Scientist: The target is Staphostatin B: MYQLQFINLVYDTTKLTHLEQTNINLFIGNWSNHQLQKSICIRHGDDTSHNQYHILFIDTAHQRIKFSSIDNEEIIYILDYDDTQHILMQTSSKQGIGTSRPIVYERLV

The starting antibody Fv, with heavy (HC) and light (LC) chains each numbered sequentially, is: VH: EVQLVQSGAEVKKPGESLKISCKGSGYDFAKQNIGWVRQMPGKGLEWMGMIVLISSETRYSPSFQGQVTISADKSITTAYLQWSSLKASDTAMYYCARLGYSYLGKYTRPWGQGTLVTVSS VL: DIVMTQTPLSSPVTLGQPASISCRSSQSLDEFDDFTELSWLQQRPGQPPRLLIYKVSNRASGVPDRFSGSGAGTDFTLKISRVEAEDVGVYYCMQEVGELWTFGGGTKVEIK

This is the structural model for those sequences.
């Protein structure tokens, strides 16, 4: 049984450049790690969405975004674009405990 | 495997134009960033700038803004570095690199083999 | 621009002995979390640069465990626990914060 995480990314499109919006779009989709039986569904969201995550940082050079759940801002999620079929997700903390090992997710059709 | 293959060495005279290439393979070229790095003879590495392939936007180091043009042709998976008028001070080794350093569980930064550009009268 | 200053400029080392290379940034490289984009590169004679260490302390694929990185804020260190003949070359730190990346001046490691 796969553990499914819904991630609805909330951000103000009027305050982002076209490049930054394009960078966010790299991650939109359904992704899974079969070995760990984990899936994530990443979508554009708004203030009416369930499972809201606020974008904290966009790094266009590394093709990366950082975001946190509105329900737990202590955990920072980091997504790195690897290619069309793969992204990496890891977590970081504001509390100095370091970063997690990256999990490779493969795009689902 | 990910590879960046650069065009061959160039010998030029001051005032001539030049366009050198960096061809990527083994990954989704159109959605990855390419950076360019200069190394003058016997000197260290200098960041020149990058192209963000998904949007074709470029960013230049201040020292290179207006001095070179970075571009790409996604249809042949190739990035370019270009001078409209070469100077003797452009003599250097030029490297391209894919800026993403992870791929399928490997943590590397693919670099091209380098292109030596010699500009002398 | 973030200026990266490396010391020493040259590190002649007896085979099997340790080497230590320092890199200092002109401003803190810390982001708001436990995530710092500081890399170390190795350039062997006649070769392109090769990624050794990413995010301060993580070894790139295929890099031997005699290479280690550490640091935070403005101060970073690359250590080679036992220098081998194949480690001869120039080592660069590189900061990858934002869109303007910069390199340290390089440290030449050579066998004496």
């Amino acid at each position: 049984m796969y553990q499914l995480q819904f991630i609805n990314l909330v951000y103000d499109t009027t305050k982002l450049t076209h490049l930054e919006q394009t960078n966010i779009n790299l991650f939109i989709g359904n992704w899974s790690n079969h070995q760990l039986q984990k899936s994530i569904c990443i979508r554009h969201g708004d203030d009416t969405s369930h499972n809201q995550y606020h974008i904290l940082f966009i790094d266009t050079a590394h093709q990366r975004i950082k975001f946190s759940s509105i329900d737990n801002e202590e955990i920072i999620y980091i997504l790195d674009y690897d290619d069309t079929q793969h992204i990496l997700m890891q977590t970081s903390s504001k509390q100095g405990i370091g970063t997690s090992r990256p999990i490779v997710y493969e795009r689902l059709v | 495997e990910v590879q960046l293959v650069q065009s061959g060495a160039e010998v030029k005279k001051p005032g001539e134009s030049l366009k050198i290439s960096c061809k990527g393979s083994g990954y989704d070229f159109a959605k990855q960033n390419i950076g360019w790095v200069r190394q003058m003879p016997g000197k260290g590495l200098e960041w020149m700038g990058m192209i963000v392939l998904i949007s074709s936007e470029t960013r230049y180091s201040p020292s290179f803004q207006g001095q070179v043009t970075i571009s790409a042709d996604k249809s042949i998976t190739t990035a370019y570095l270009q001078w409209s008028s070469l100077k003797a001070s452009d003599t250097a080794m030029y490297y391209c690199a894919r800026l993403g350093y992870s791929y399928l569980g490997k943590y590397t930064r693919p670099w091209g083999q380098g292109t030596l550009v010699t500009v002398s009268s | 621009d973030i200026v990266m200053t490396q010391t020493p400029l040259s590190s002649p080392v007896t085979l099997g002995q340790p080497a230590s290379i320092s890199c200092r940034s002109s401003q803190s490289l810390d982001e708001f979390d436990d995530f710092t984009e500081l890399s170390w590169l190795q350039q062997r004679p006649g070769q392109p640069p090769r990624l050794l260490i990413y995010k301060v302390s993580n070894r790139a694929s295929g890099v031997p465990d005699r290479f280690s990185g550490s640091g935070a804020g403005t101060d970073f260190t690359l250590k080679i626990s036992r220098v081998e003949a194949e480690d001869v070359g120039v080592y660069y730190c590189m900061q990858e914060v934002g869109e303007l990346w910069t390199f340290g001046g390089g440290t030449k490691v050579e066998i004496k």

Colleague: Every structure and outcome here is predicted, and none rests on a binding measurement.

Scientist: The first round changes HC leucine 104 to alanine and LC phenylalanine 35 to tyrosine. What happens?

Colleague: HC Leu104 rests against target His86, and LC Phe35 against target Arg64, Lys66 and Ile78. The pair ranks worse, so the start remains our template, the best design so far. The alanine's backbone hydrogen-bonds to target Asp82, while the tyrosine keeps the ring's contacts and adds a hydrogen bond to Arg64. Losing the His86 contact may outweigh those bonds, but either substitution could be responsible.

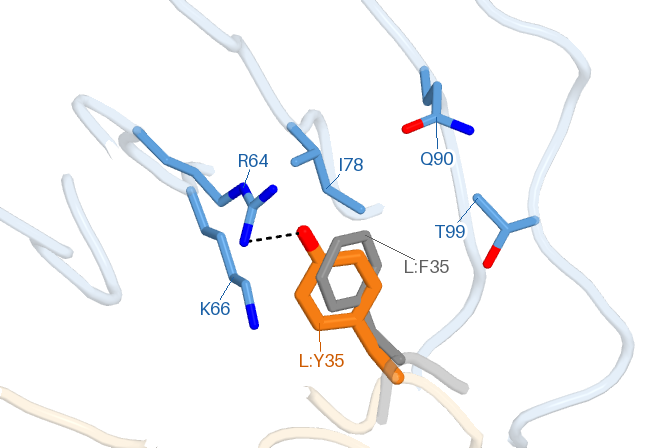
LC phenylalanine 35 to tyrosine beside target Arg64, Lys66 and Ile78, with the old side chain gray, the new one orange and target residues blue. Dashes in these pictures mark polar contacts in a single prediction; the text follows the consensus of the predictions, so the two can differ.

Scientist: What about HC glutamate 57 to methionine?

Colleague: The glutamate lies against Leu19 in a target helix. This variant ranks far worse. It yields no reliable bound arrangement, so there are no contacts to explain the drop. A hydrophobic neighbor alone is evidently a poor guide to what this position favors.

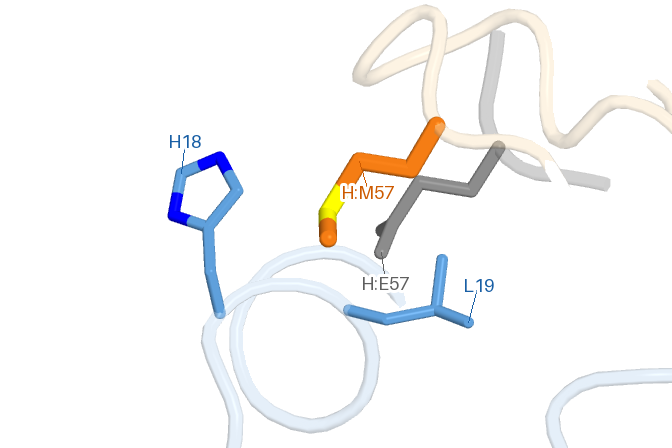
HC glutamate 57 to methionine, near target His18 and Leu19.

Scientist: And LC tryptophan 101 to methionine?

Colleague: The tryptophan covers target Ala61 and His62. Replacing it is predicted to be strongly deleterious. The antibody cannot be placed with confidence, so I can only infer that a flexible chain is a poor substitute for the broad, rigid ring.

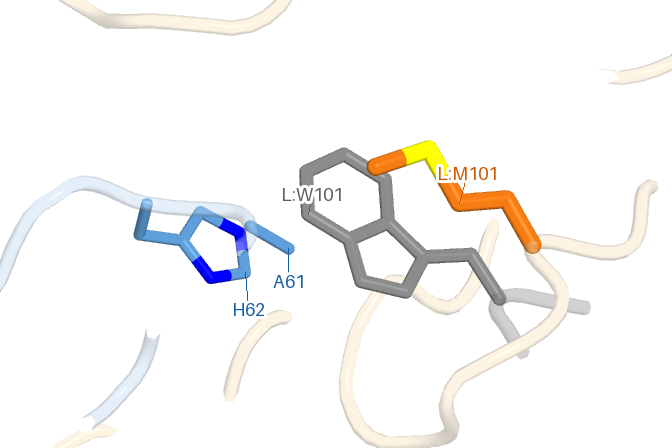
LC tryptophan 101 to methionine, beside target Ala61 and His62.

Scientist: Suppose LC aspartate 34 to glycine comes with LC tryptophan 101 to histidine.

Colleague: The aspartate touches target Gly96 and Gly98, hydrogen-bonding to the latter's backbone, and the tryptophan meets target Ala61 and His62. The combination probably ranks worse, and the template stays. Glycine only grazes Gly96, and histidine hardly reaches His62. The smaller ring may cover too little, though this round cannot separate the two effects.

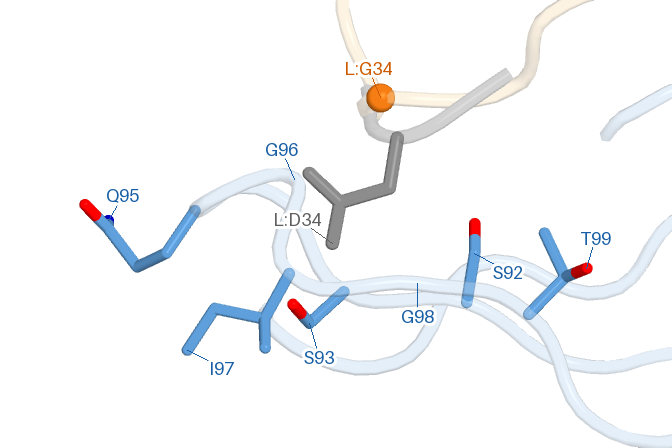
LC aspartate 34 to glycine, near target Gly96 and Gly98.

Scientist: How does LC aspartate 34 to glycine fare alone?

Colleague: It removes the same side chain from beside target Gly96 and Gly98. The modelled interaction gets stronger, and this becomes the template. Glycine itself makes little contact, but neighboring LC Asp33 now presses against target Lys66 and forms a backbone hydrogen bond to target Ser92. Glycine's flexibility may let the loop settle more comfortably. This also points to histidine as the likely liability in the previous round.

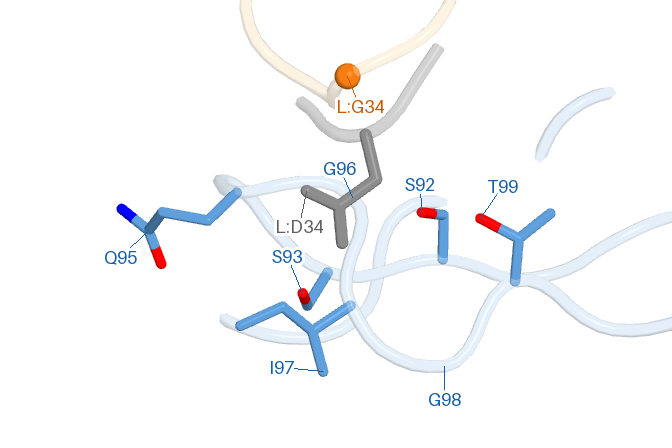
LC aspartate 34 to glycine, with target Ser92, Gly96 and Gly98.

Scientist: Next is HC serine 55 to alanine.

Colleague: The serine just brushes target His18 and Leu19. The substitution is predicted to be beneficial and is carried forward. Alanine nestles against target Leu19 and Thr22, and HC Tyr103 gains a backbone hydrogen bond to target Asp82. A small nonpolar group plausibly suits this helix face better than a hydroxyl, which is costly to bury without a partner.

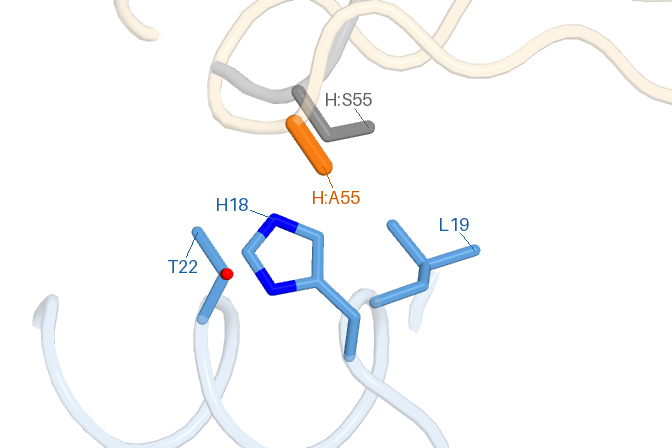
HC serine 55 to alanine, beside target His18, Leu19 and Thr22.

Scientist: What of HC tyrosine 101 to phenylalanine with LC phenylalanine 35 to tyrosine?

Colleague: In this template HC Tyr101 contacts target His62, and LC Phe35 contacts target Arg64, Ile78 and Thr99. Together the substitutions rank worse. HC Phe101 sits instead by target Asp80 and Asp82, with a backbone bond to Asp83. LC Tyr35 keeps Arg64 and Ile78 and hydrogen-bonds to target Gln90. The HC loop seems to shift unfavorably, although LC Tyr35 has now appeared in two losing pairs and may share the blame.

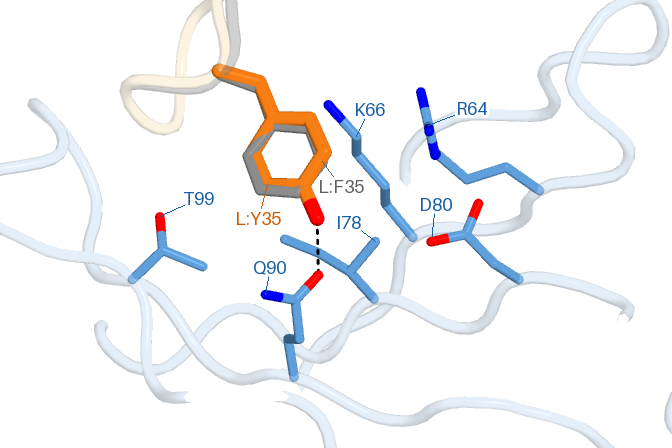
LC phenylalanine 35 to tyrosine, with target Arg64, Ile78, Gln90 and Thr99.

Scientist: How about HC leucine 99 to valine?

Colleague: The leucine makes only glancing contact with target Ala61. With valine, the modelled interaction gets much weaker. Valine actually sits more closely against Ala61, but LC Asp33, Phe35 and Glu37 lose contacts with target Ser92, Ile78 and His62, respectively. The leucine may support the arrangement of the binding loops, a job its direct contacts would not reveal.

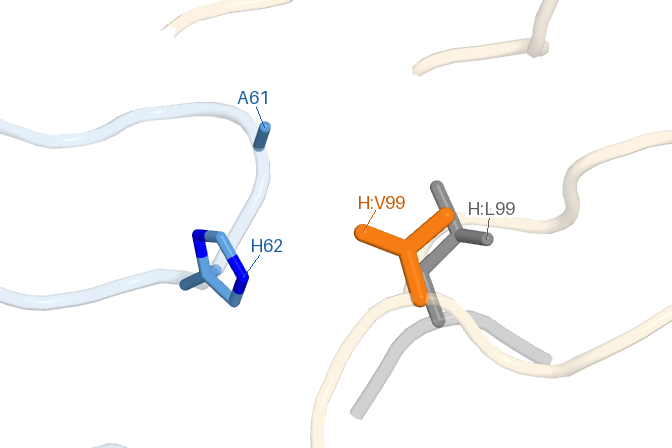
HC leucine 99 to valine, near target Ala61 and His62.

Scientist: What does HC glutamine 32 to histidine do?

Colleague: The glutamine hydrogen-bonds to the backbone of target Asp82. The change is predicted to be neutral, so the template keeps glutamine. Histidine preserves that bond, adds one to target Gln63 and leans on target Tyr81. Perhaps the shared backbone bond is what matters, and the extras bring little.

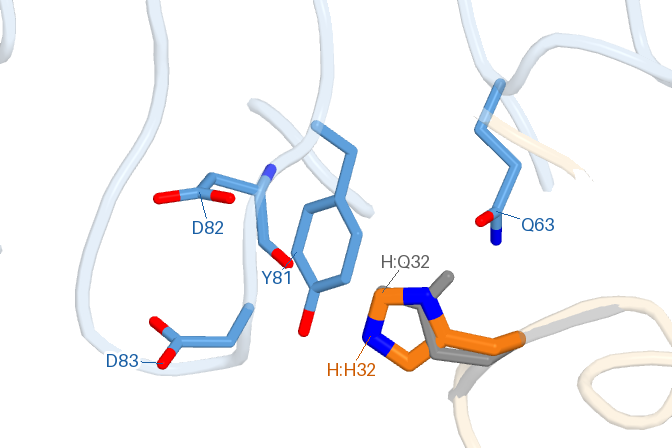
HC glutamine 32 to histidine, among target Gln63, Tyr81 and Asp82.

Scientist: Now take HC alanine 55 to serine together with LC tryptophan 101 to phenylalanine.

Colleague: The alanine touches target Leu19 and Thr22, while the tryptophan spans target Ala61 and His62. This design ranks far worse. Serine scarcely meets Leu19, phenylalanine retains only Ala61, and LC Glu99 loses its hydrogen bond to target Thr60. Both substitutions probably contribute, since serine already ranks below alanine and no replacement for the tryptophan has fared well.

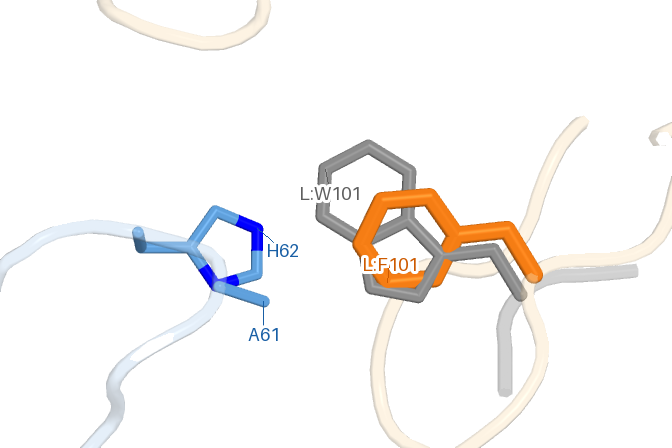
LC tryptophan 101 to phenylalanine, beside target Ala61 and His62.

Scientist: And HC valine 52 to phenylalanine?

Colleague: Valine contacts target Leu19. The phenylalanine variant ranks better and becomes the template. Its ring keeps Leu19 and extends to target Thr60, while HC Ile54 picks up target Asn23. The larger hydrophobic side chain likely fills space between two helical patches that valine cannot span.

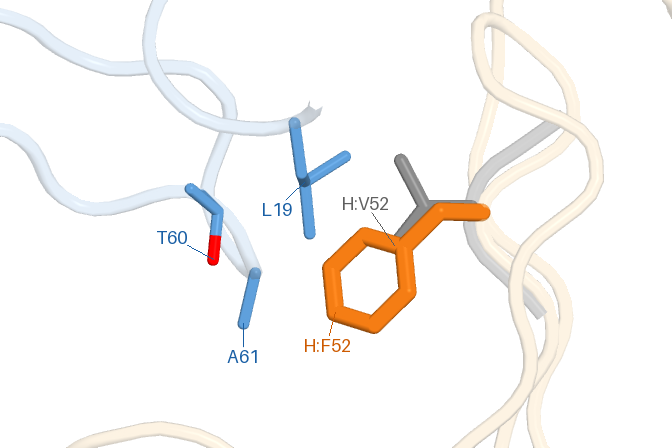
HC valine 52 to phenylalanine, with target Leu19, Thr60 and Ala61.

Scientist: This round combines HC lysine 31 to serine and HC glutamate 57 to aspartate.

Colleague: The lysine lies along target Tyr81 and bonds through its backbone to target Gln63. The glutamate by now only skims target His18 and Leu19. The modelled interaction gets slightly stronger, and both substitutions enter the template. Serine keeps the backbone bond and contacts target Asp83, whereas aspartate has no lasting target contact. HC Asp28 also reaches Asp83, and HC Gln32 bonds to the Tyr81 backbone. A smaller residue at HC 31 may let the loop approach this strand, though the pair leaves the credit unsettled.

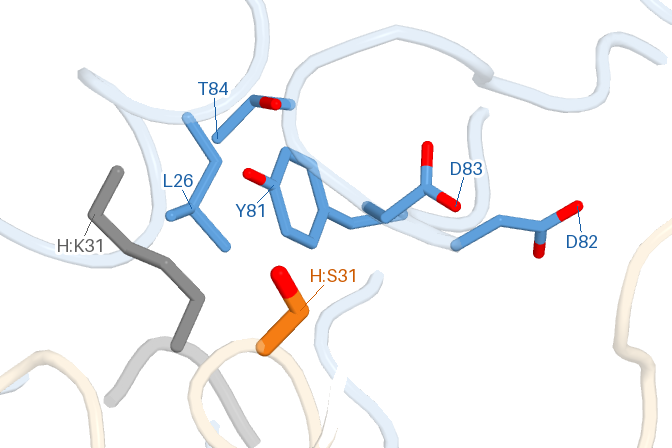
HC lysine 31 to serine, near target Tyr81 and Asp83.

Scientist: What follows from HC arginine 59 to valine plus LC phenylalanine 32 to glutamine?

Colleague: The arginine is at the fringe of target Leu19, and the phenylalanine sits among target Leu56, Phe57, Lys66 and Ile76. The pair is predicted to be deleterious. Valine remains just as peripheral, while glutamine leaves that cluster and only grazes target Lys94. Taking an aromatic ring off a largely hydrophobic patch is the likelier cause, but it is not isolated here.

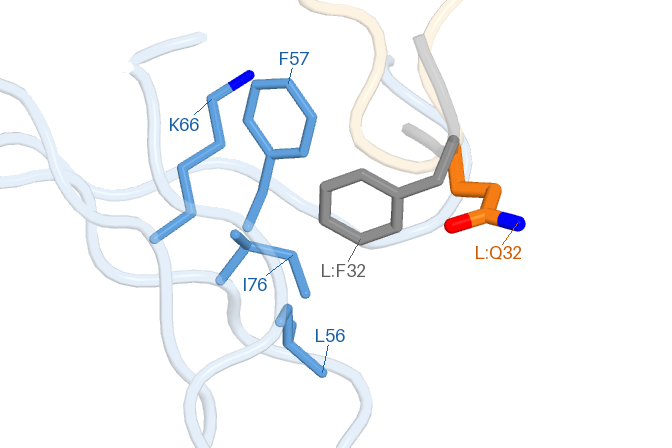
LC phenylalanine 32 to glutamine, with target Leu56, Phe57, Lys66 and Ile76.

Scientist: How does HC alanine 55 to asparagine compare?

Colleague: Alanine currently rests on target Thr22. The ranking is essentially unchanged, and alanine stays. Asparagine makes only faint contact with target His18 and Leu19, while HC Ile54 gains Leu19 and loses target Tyr81. Such trades may cancel out. Since asparagine is tolerated, polarity alone cannot explain serine's poorer showing here.

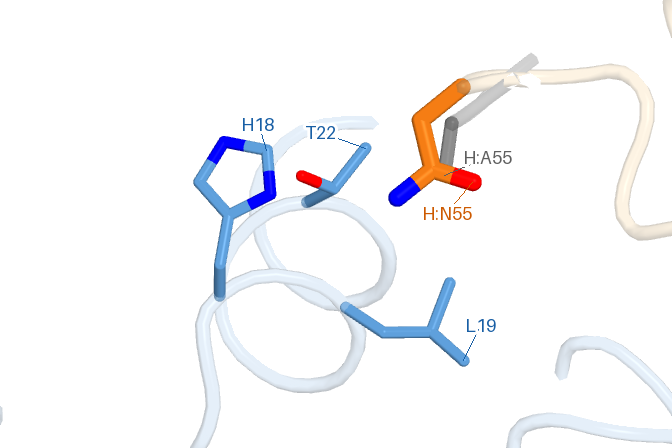
HC alanine 55 to asparagine, beside target His18, Leu19 and Thr22.

Scientist: And next door, HC isoleucine 54 to leucine?

Colleague: Isoleucine bridges target Thr22, Leu26 and Tyr81. The modelled interaction gets weaker. Leucine holds on to Leu26 alone, and HC Asp28 and Ser31 lose target Asp83. The two side chains are the same size, so the position of the branch probably determines the fit.

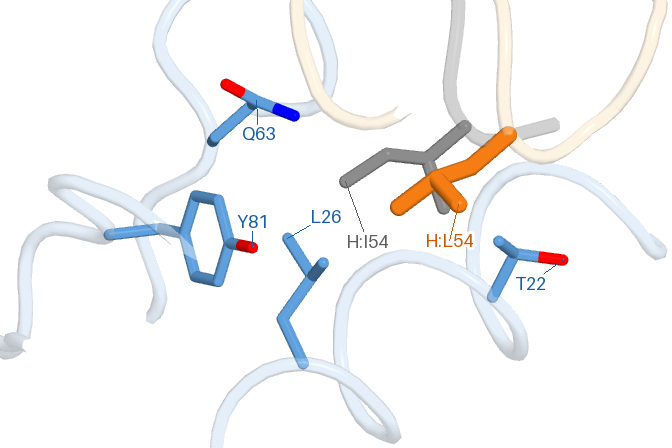
HC isoleucine 54 to leucine, among target Thr22, Leu26 and Tyr81.

Scientist: What happens with LC lysine 55 to tyrosine?

Colleague: The lysine sits close to target Arg64, another positive charge. Tyrosine ranks worse. It lies against Arg64 and hydrogen-bonds to it, but HC Tyr101 loses its own bond to that arginine, and LC Glu31 loses contact with target Phe57. The new ring may displace an existing partner, costing more than relief of the repulsion returns.

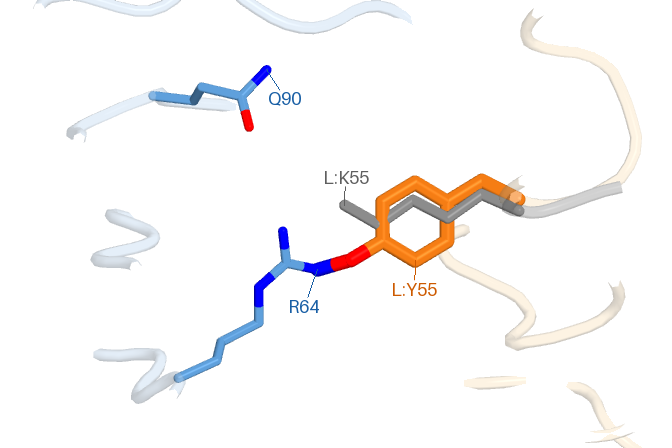
LC lysine 55 to tyrosine, near target Arg64 and Gln90.

Scientist: Suppose we change HC serine 31 to lysine, leaving HC Asp57 in place.

Colleague: Serine touches target Asp83, with its backbone bonded to target Gln63. The reversal is predicted to be deleterious. Lysine keeps the bond and returns to target Tyr81, while HC Asp28 loses Asp83 and HC Gln32 loses its bond to the Tyr81 backbone. This isolates HC 31 and supports serine as the source of the earlier pair's slight gain.

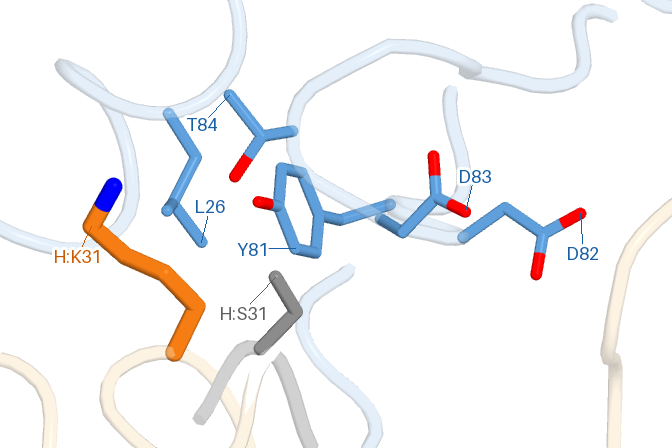
HC serine 31 to lysine, beside target Tyr81 and Asp83.

Scientist: What about HC tyrosine 107 to leucine?

Colleague: The tyrosine leans on Pro102 in a target loop. This substitution is predicted to be neutral and is not adopted. Leucine finds no consistent partner, though HC Ser102 gains target Leu88 and LC Asp33 gains target Ile76 and Ser92. Either the proline contact matters little or changes elsewhere compensate.

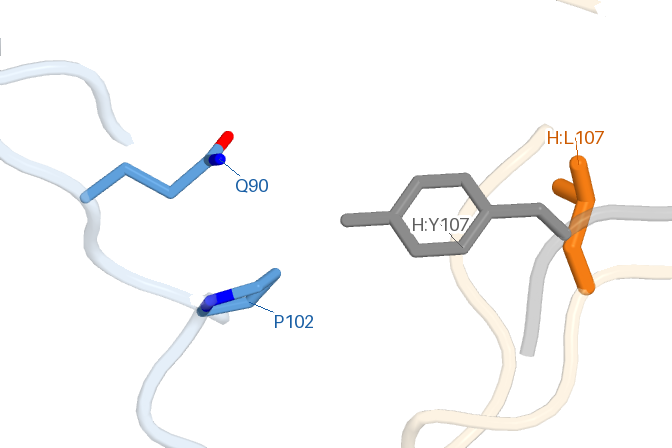
HC tyrosine 107 to leucine, near target Gln90 and Pro102.

Scientist: And HC serine 31 to isoleucine?

Colleague: Again, serine contacts target Asp83 and makes a backbone bond to target Gln63. Isoleucine ranks worse than the template. Like lysine, it keeps that bond but lies against target Tyr81, and HC Gln32 now loses its bonds to the backbone of both Tyr81 and Asp82. A charged and a hydrophobic replacement both fall short, suggesting that bulk is the problem.

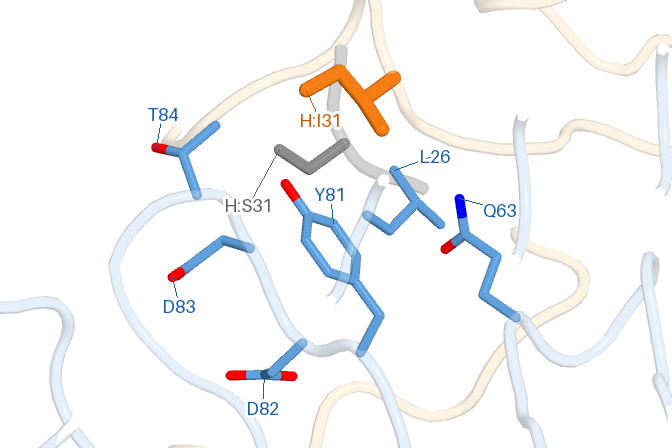
HC serine 31 to isoleucine, with target Gln63, Tyr81, Asp82 and Asp83.

Scientist: Which design is best overall?

Colleague: It carries LC aspartate 34 to glycine and, on HC, serine 55 to alanine, valine 52 to phenylalanine, lysine 31 to serine and glutamate 57 to aspartate. It ranks far better than the start, and its interface is predicted with confidence.

Its sequence is: VH: EVQLVQSGAEVKKPGESLKISCKGSGYDFASQNIGWVRQMPGKGLEWMGMIFLIASDTRYSPSFQGQVTISADKSITTAYLQWSSLKASDTAMYYCARLGYSYLGKYTRPWGQGTLVTVSS VL: DIVMTQTPLSSPVTLGQPASISCRSSQSLDEFDGFTELSWLQQRPGQPPRLLIYKVSNRASGVPDRFSGSGAGTDFTLKISRVEAEDVGVYYCMQEVGELWTFGGGTKVEIK

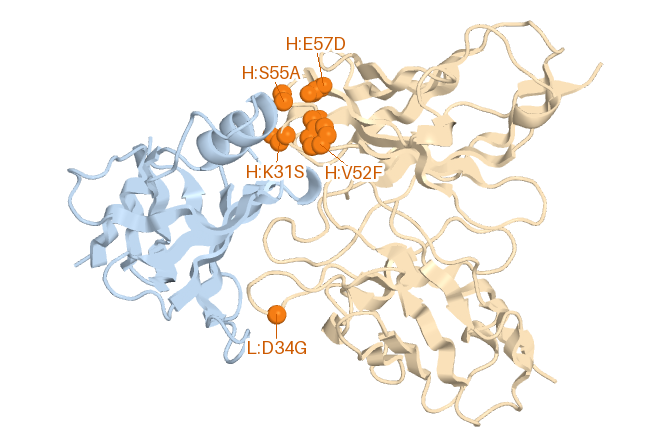
The whole final complex, with the target pale blue, the binder pale orange and side chains that differ from the start as orange spheres.

Scientist: So what does this target want from a binder?

Colleague: On the target's helices, the predictions favor well-shaped hydrophobic side chains. LC Trp101 covers target Ala61 and His62, HC Phe52 spans target Leu19, Thr60 and Ala61, and HC Ile54 joins target Thr22 and Leu26 to Tyr81. An aromatic ring at LC 32 also appears to suit the strand patch of target Leu56, Phe57 and Ile76.

Polar contacts surround these. LC Glu31 and Asp33 form salt bridges with target Lys66, and LC Glu37 with target Arg64, though no round varies those acids. HC Tyr101 also bonds to Arg64. HC Gln32 and Asn33 hydrogen-bond to the target's backbone, with histidine serving equally at HC 32.

The predictions also favor small residues where loops seem to need room, namely glycine at LC 34 and serine at HC 31. HC 55 accepts alanine or asparagine, and HC 107 tyrosine or leucine. They disfavor shrinking LC Trp101, adding bulk at HC 31, and placing leucine at HC 54 or tyrosine at LC 55. They also favor keeping leucine at HC 99 and an acidic residue at HC 57: both have little target contact, yet valine and methionine, respectively, carry large predicted penalties there.